# Designing a minibinder for Nocardia RNA polymerase subunit beta

The target is DNA-directed RNA polymerase subunit beta from Nocardia, possibly a single domain of it.

Target sequence: MGRIVARCGPVWAITMPAVLGHAVKVWMQNGGYKLGPILSHPRSKRWTFIIRPDVPDDVPLFAEMFRFNVSIMRDGATIGLPGPADRGTAFRAWIVRPDSHVRPSGWVIVRAIRDIAAAKRAHRRRAMAYA

Starting binder: NEFGFEFDVNKKESGLTAKNLATLMGIYLDNVEVLMKKKGKSKKDFEKYKKEFEKYKKEKIKEFKAQ

In silico complex, binder last:
Amino acid sequence: MGRIVARCGPVWAITMPAVLGHAVKVWMQNGGYKLGPILSHPRSKRWTFIIRPDVPDDVPLFAEMFRFNVSIMRDGATIGLPGPADRGTAFRAWIVRPDSHVRPSGWVIVRAIRDIAAAKRAHRRRAMAYA
Amino acid sequence: NEFGFEFDVNKKESGLTAKNLATLMGIYLDNVEVLMKKKGKSKKDFEKYKKEFEKYKKEKIKEFKAQ
């Protein structure tokens, strides 16, 4: 019947594969960064981090993030929050509930993704060098 | 760029408390303030928007609690 709609630009977010989302969450916690609300979309296996509206309109950045299947959702984007219209997809669940107004900078999450990717590349090179 | 708002939240399926919903709506309003400043809108413009949003928020929280 109803649905949750955040159709206008006030809600900015970064959505990514769930496995990467978990790694980002751990990276942030280990670095002492505060988390904001995080929503899980189990059917698509993605996590959405709600962020401060501080990521510029930067096409090279969006292309870089797209390589990791990461979407930066800014003005004009629609974020599907849990609601009745998600019957059959009623598995949307809060990994971190909106218990406070605290939200990370989008740049913290971008840095986490870059660092995680760099560490993965370094590990692969080391493993192959010792074959 | 429109600062419209529409919240239709199912209490059971969302997993939210009324406090959680109020906080999420507060996050929305905080973002509008930042974005209005970036667009050169005056403090008066934001306060007018905030006044209408707060009326809406009270109504939606009441509806949510009644579910």

All structures and binding outcomes here are computed predictions, not measurements.

## 1. Asp8Glu and Ile27Ser

The binder's Asp8 grazes target Arg3 and Ile4, while its Ile27 packs against target His101 and Arg103. Should this variant be considered a predicted downgrade from the starting sequence?

Result: Yes, a downgrade. Glu8 remains peripheral, and Ser27 reaches Arg103 but not His101. Lost nonpolar packing may be responsible.

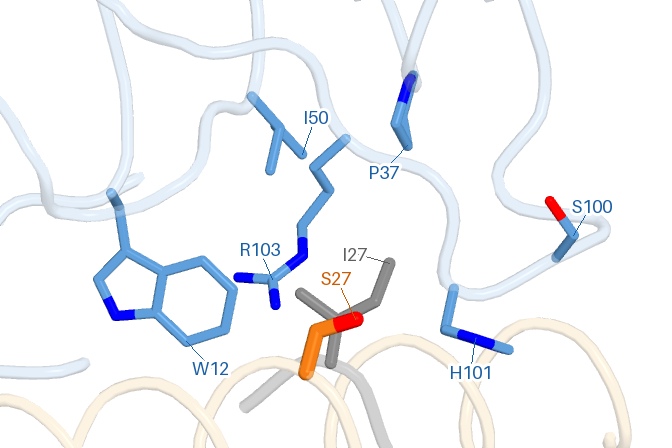
Ile27Ser near target His101 and Arg103, with the old side chain gray, the new one orange and target residues blue. Only one of the repeated predictions is pictured each time, with dashes for its possible hydrogen bonds; the description keeps to bonds found in a majority of the models.

## 2. Asp8Asn and Asn20Gln

Binder Asp8 makes little contact. Asn20, in the binder's first helix, hydrogen-bonds to target Asp99 and the Pro98 backbone. Is this variant predicted to bind worse than its parent sequence?

Result: No, better, and it becomes the parent. Asn8 meets target Pro84. Gln20 trades the backbone bond for packing on Arg97 and keeps Asp99, so its longer reach may help.

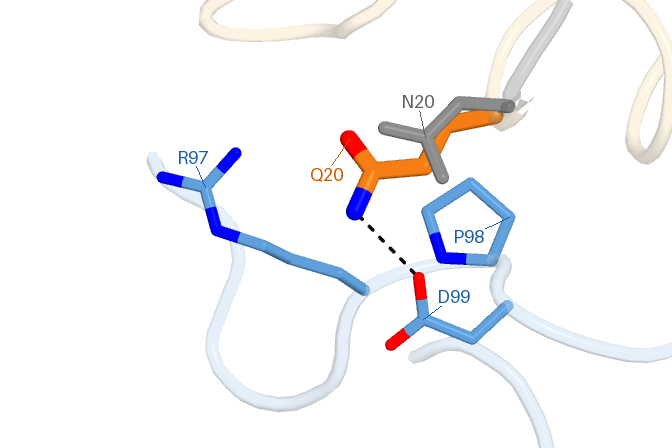
Asn20Gln beside target Arg97, Pro98 and Asp99.

## 3. Gly4Pro, Gly15Gln and Asn31Asp

Binder Gly4 brushes target Arg7, and Gly15's backbone bonds to target Arg97. Binder Asn31 hydrogen-bonds to target Arg103 and the Pro10 backbone. Is predicted binding lost?

Result: No, it is gained, and all three substitutions carry forward. Pro4 hardly touches the target, and Gln15 keeps the backbone bond. Asp31 leaves Pro10 but forms a salt bridge with Arg103, a plausible source of the gain.

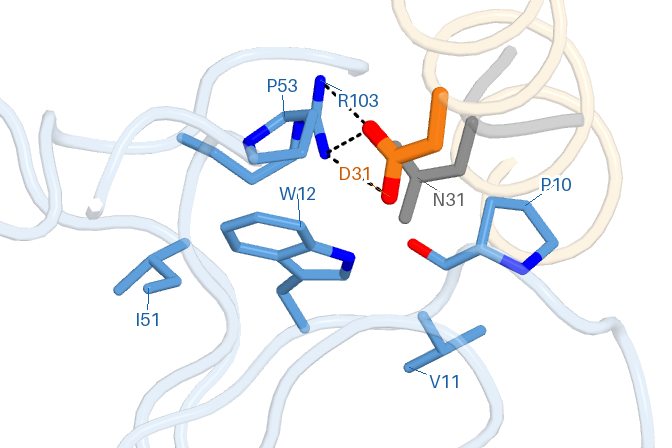
Asn31Asp among target Pro10, Pro53 and Arg103.

## 4. Gly26Thr and Val32Tyr

Binder Gly26 and Val32 lightly touch target His101 and Pro10, respectively. Would these substitutions be expected to mature affinity?

Result: No, predicted affinity erodes sharply. Both larger residues pack against those neighbors, but binder Asp30 loses its hydrogen bond to His101, and the binder's loop loosens at target Val5 and Cys8. Added bulk may disturb the fit.

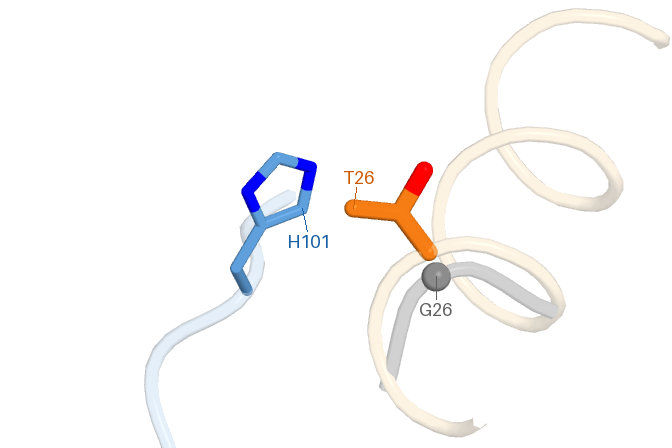
Gly26Thr beside target His101.

## 5. Gly26Asn, Val32Ile and Lys38Phe

Binder Gly26 and Val32 skim target His101 and Pro10, while Lys38 hydrogen-bonds to the backbone of target Pro53. Does this variant count as a predicted downgrade?

Result: Yes, a large one. Asn26 and Ile32 pack more closely. Phe38, unable to form lysine's bond, settles on target Trp12, which binder Leu35 leaves. The two may compete for that surface.

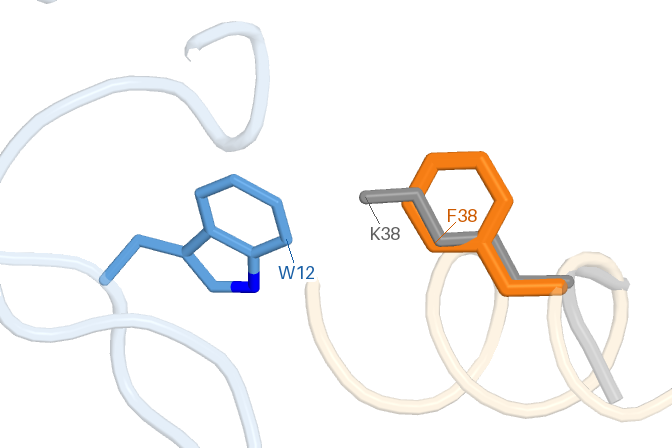
Lys38Phe near target Trp12, with the old binder laid onto the new pose.

## 6. Gln15Val and Leu24Phe

Binder Gln15 bonds through its backbone to target Arg97, and Leu24 rests on target Leu81 and Pro98. Is the variant's modelled binding worse than the parent's?

Result: Yes, far worse. The binder shifts, Val15 loses steady contact, and Phe24 lies against target Ala6, Ile50 and Leu81. Either the bulky ring or valine's branching near the backbone could be at fault.

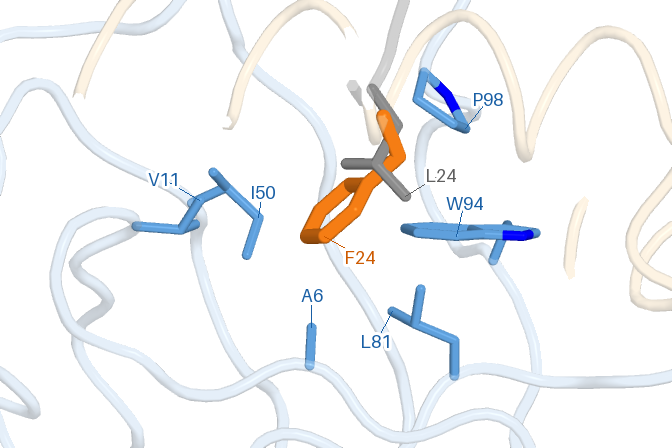
Leu24Phe among target Ala6, Ile50, Leu81 and Pro98.

## 7. Gln15Ala and Tyr28Arg

Binder Gln15 holds target Arg97 through its backbone, while Tyr28 packs on target Cys8 and Val11. Do these substitutions cost predicted binding?

Result: No, it improves, giving a new parent sequence. Ala15 keeps the backbone bond. Arg28 lies against target Pro10 and forms a salt bridge with Asp75, suggesting that a long, positive side chain suits this spot.

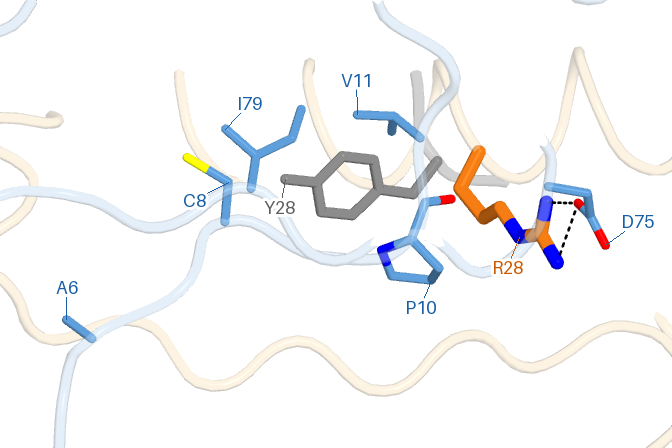
Tyr28Arg near target Cys8, Pro10, Val11 and Asp75.

## 8. Val9Ile and Leu35Ala

Binder Val9 touches target Cys8, and Leu35 rests against target Trp12 and Asp75. Is this change predicted to mature affinity?

Result: No, it erodes affinity badly. Ile9 moves to target Leu81, Ala35 has no lasting contact, and binder Lys38 releases target Pro53. Alanine is probably too short to anchor this end of the helix.

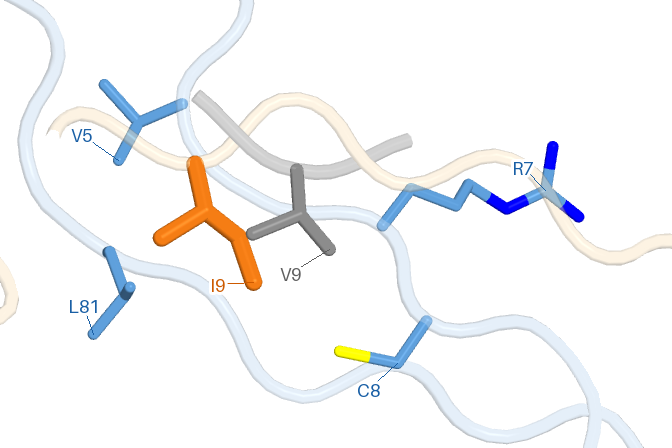
Val9Ile near target Cys8 and Leu81.

## 9. Leu16Met and Gln20Ala

Binder Leu16 packs on target Trp94 and Pro98. Gln20 lies against target Arg97 and Pro98 and bonds to Asp99. Should we expect a downgrade from the parent?

Result: Yes, a steep predicted one. The pose changes, Met16 moves to target Leu81 and Pro82, and Ala20 keeps only Pro98. Both substitutions plausibly weaken the hold on this target loop.

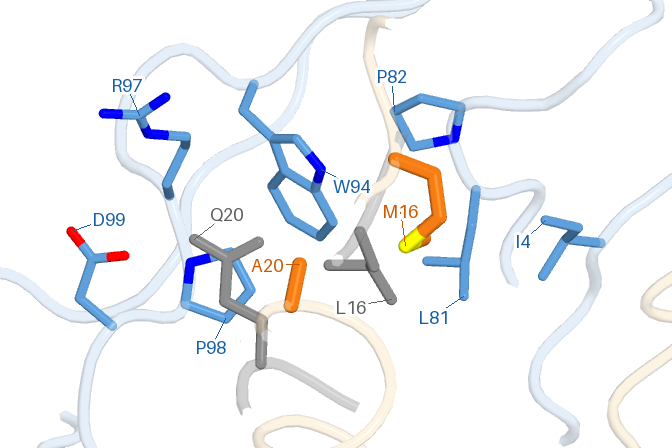
Leu16Met and Gln20Ala near target Leu81, Trp94, Pro98 and Asp99.

## 10. Glu13Gln, Ala15Gly and Leu35Phe

Binder Glu13 touches target Ala6 and Pro84, Ala15's backbone bonds to target Arg97, and Leu35 covers target Trp12 and Asp75. Is the variant a worse binder in the prediction?

Result: Yes, much worse. In a shifted pose, Gln13 retains only Pro84, Gly15 keeps its bond, and Phe35 leaves Trp12 for target Gly9 and Pro10. The ring may fit poorly, though its effect is not isolated.

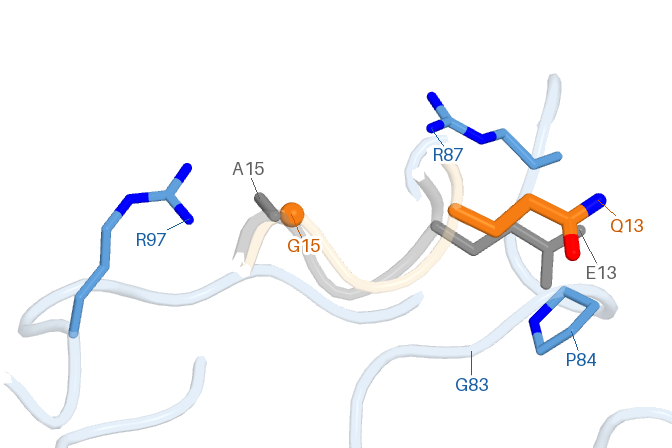
Glu13Gln and Ala15Gly near target Pro84 and Arg97, with the old binder laid onto the new pose.

## 11. Ser14Lys and Gln20Ser

Binder Ser14 makes a backbone hydrogen bond to target Trp94, while Gln20 spans target Arg97 to Asp99. Is computed binding lost?

Result: Yes, it declines greatly. The binder repositions, Lys14 finds no steady partner, and Ser20 touches only Pro98. Binder Ala15 and Leu16 lose Arg97 and Trp94, respectively, suggesting that these neighboring contacts depend on one another.

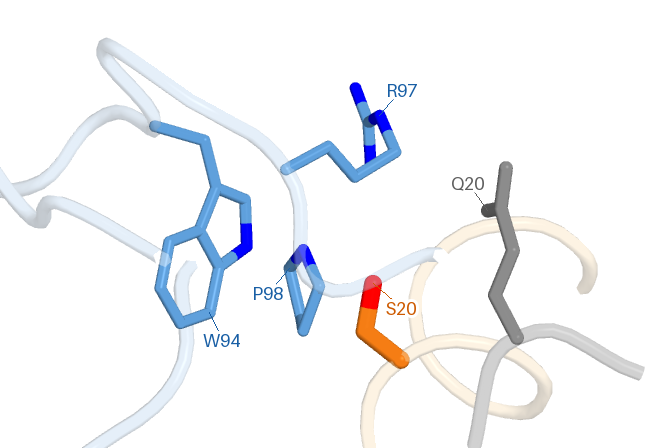
Gln20Ser near target Trp94, Arg97 and Pro98, with the old binder laid onto the new pose.

## 12. Asn8Tyr, Glu13Asn and Gln20Glu

Binder Asn8 pairs backbones with target Arg7, Glu13 touches target Ala6 and Pro84, and Gln20 bonds to target Asp99. Would this variant be expected to mature affinity?

Result: No, predicted affinity falls steeply, and no reliable pose emerges. Repulsion between Glu20 and Asp99 is one possible cause.

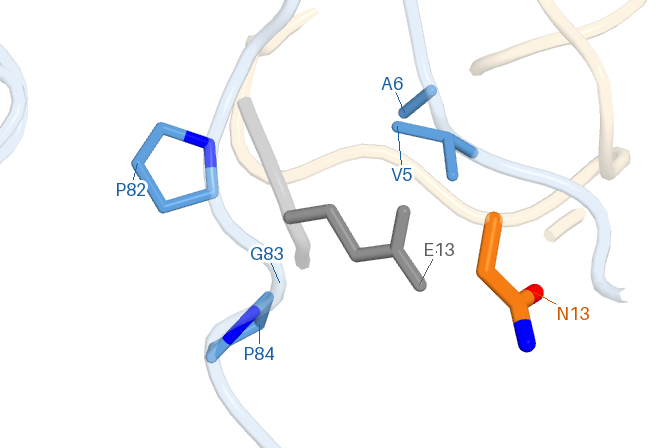
Glu13Asn near target Ala6 and Pro84, with the variant laid onto the parent's pose.

## 13. Glu13Asp and Lys38Tyr

Binder Glu13 packs on target Ala6 and Pro84, and Lys38 bonds to target Pro53's backbone. Is this a predicted step down from the parent?

Result: Yes, a major one, and the binder's placement is uncertain. Aspartate keeps the charge with less reach and tyrosine removes lysine's amine, but no contacts are available to distinguish these explanations.

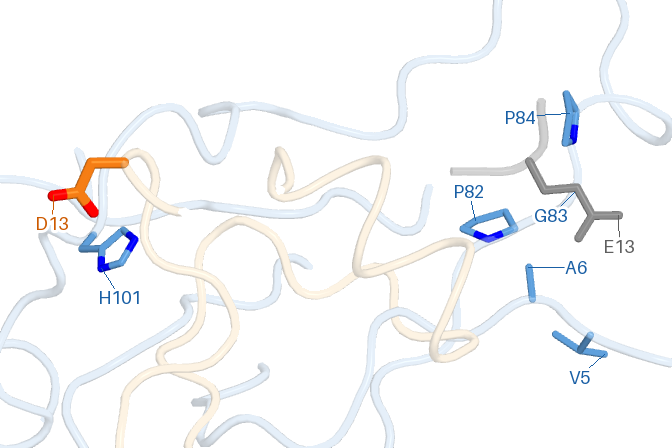
Glu13Asp near target Ala6 and Pro84, with the variant laid onto the parent's pose.

## 14. Phe5Trp and Gln20Met

Binder Phe5 grazes target Pro10, while Gln20 hydrogen-bonds to target Asp99. Is the variant predicted to bind worse?

Result: Yes, far worse, with no trustworthy pose. Methionine offers similar length without glutamine's hydrogen-bond donor, which may matter, although Trp5 could also contribute.

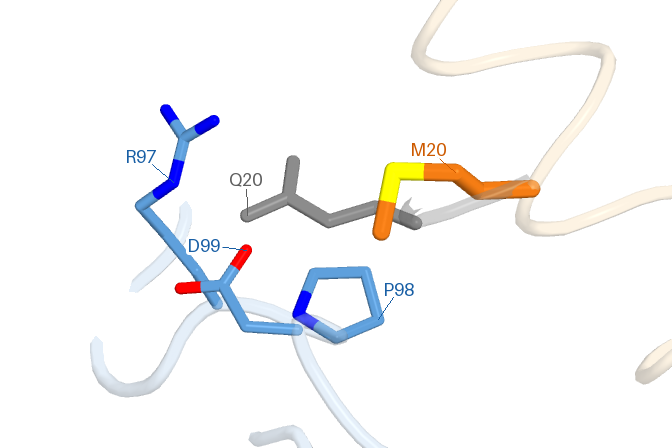
Gln20Met near target Arg97, Pro98 and Asp99.

## 15. Ile27Leu and Asp31Met

Binder Ile27 packs on target His101 and Arg103, and Asp31 touches target Pro53 and pairs with Arg103. Does modelled binding suffer?

Result: Yes, it drops sharply, and the binder cannot be placed reliably. Methionine cannot form the salt bridge, and leucine's different branching may compound the loss.

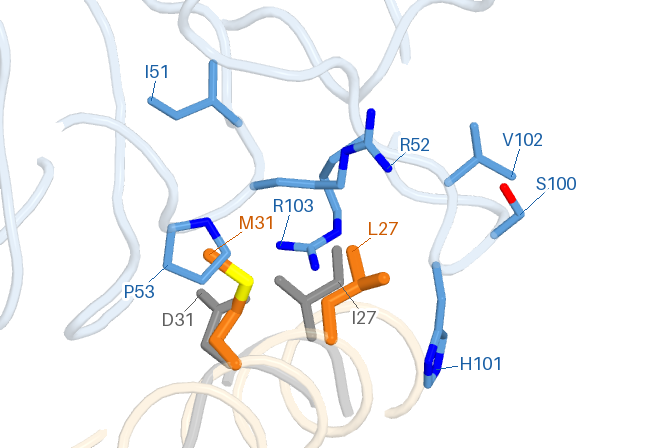
Asp31Met and Ile27Leu near target Pro53, His101 and Arg103, with the variant laid onto the parent's pose.

## 16. Glu13Asn and Gln20Tyr

Binder Glu13 rests on target Ala6 and Pro84, and Gln20 fits against target Arg97, Pro98 and Asp99. Is this change expected to mature affinity?

Result: No, predicted affinity erodes severely, leaving no dependable pose. Asn13 may be too short or Tyr20 too bulky.

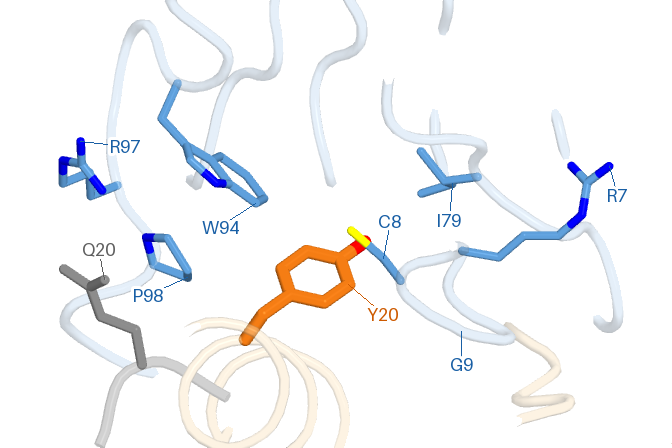
Gln20Tyr near target Trp94, Arg97 and Pro98.

## What this target wants from a binder

The best design is variant 7, which carries Gly4Pro, Asp8Asn, Gly15Ala, Asn20Gln, Tyr28Arg and Asn31Asp. It has a confidently modelled interface and far better predicted binding than the start.

Final binder: NEFPFEFNVNKKESALTAKQLATLMGIRLDDVEVLMKKKGKSKKDFEKYKKEFEKYKKEKIKEFKAQ

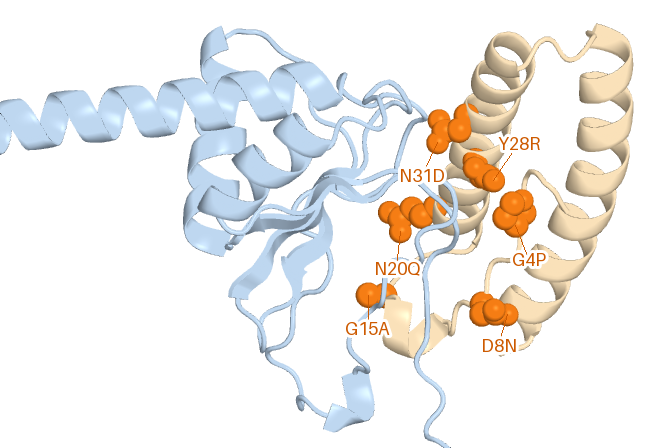
The final complex, with the target pale blue, the binder pale orange and side chains that differ from the start as orange spheres.

Substitutions always came in groups, so individual preferences are inferred. Along the binder's helix, the predictions favor complementary charges: Arg28 facing target Asp75, and Asp31 facing target Arg103. They also favor an amide at position 20, preferably glutamine, for target Asp99, and Lys38 for the target Pro53 backbone.

For packing, they favor aliphatic side chains: binder Leu16 and Leu24 on target Trp94 and Pro98, Ile27 on target His101 and Arg103, and Leu35 on target Trp12. The binder's loop does best with Glu13 beside target Pro84 and with the backbones of Asn8, Ser14 and Ala15 bonded to target Arg7, Trp94 and Arg97.

The predictions argue against enlarging binder positions 26 and 32 together, shortening 13, 27 or 35, removing the amide at 20, or placing aromatic rings at 24, 35 or 38.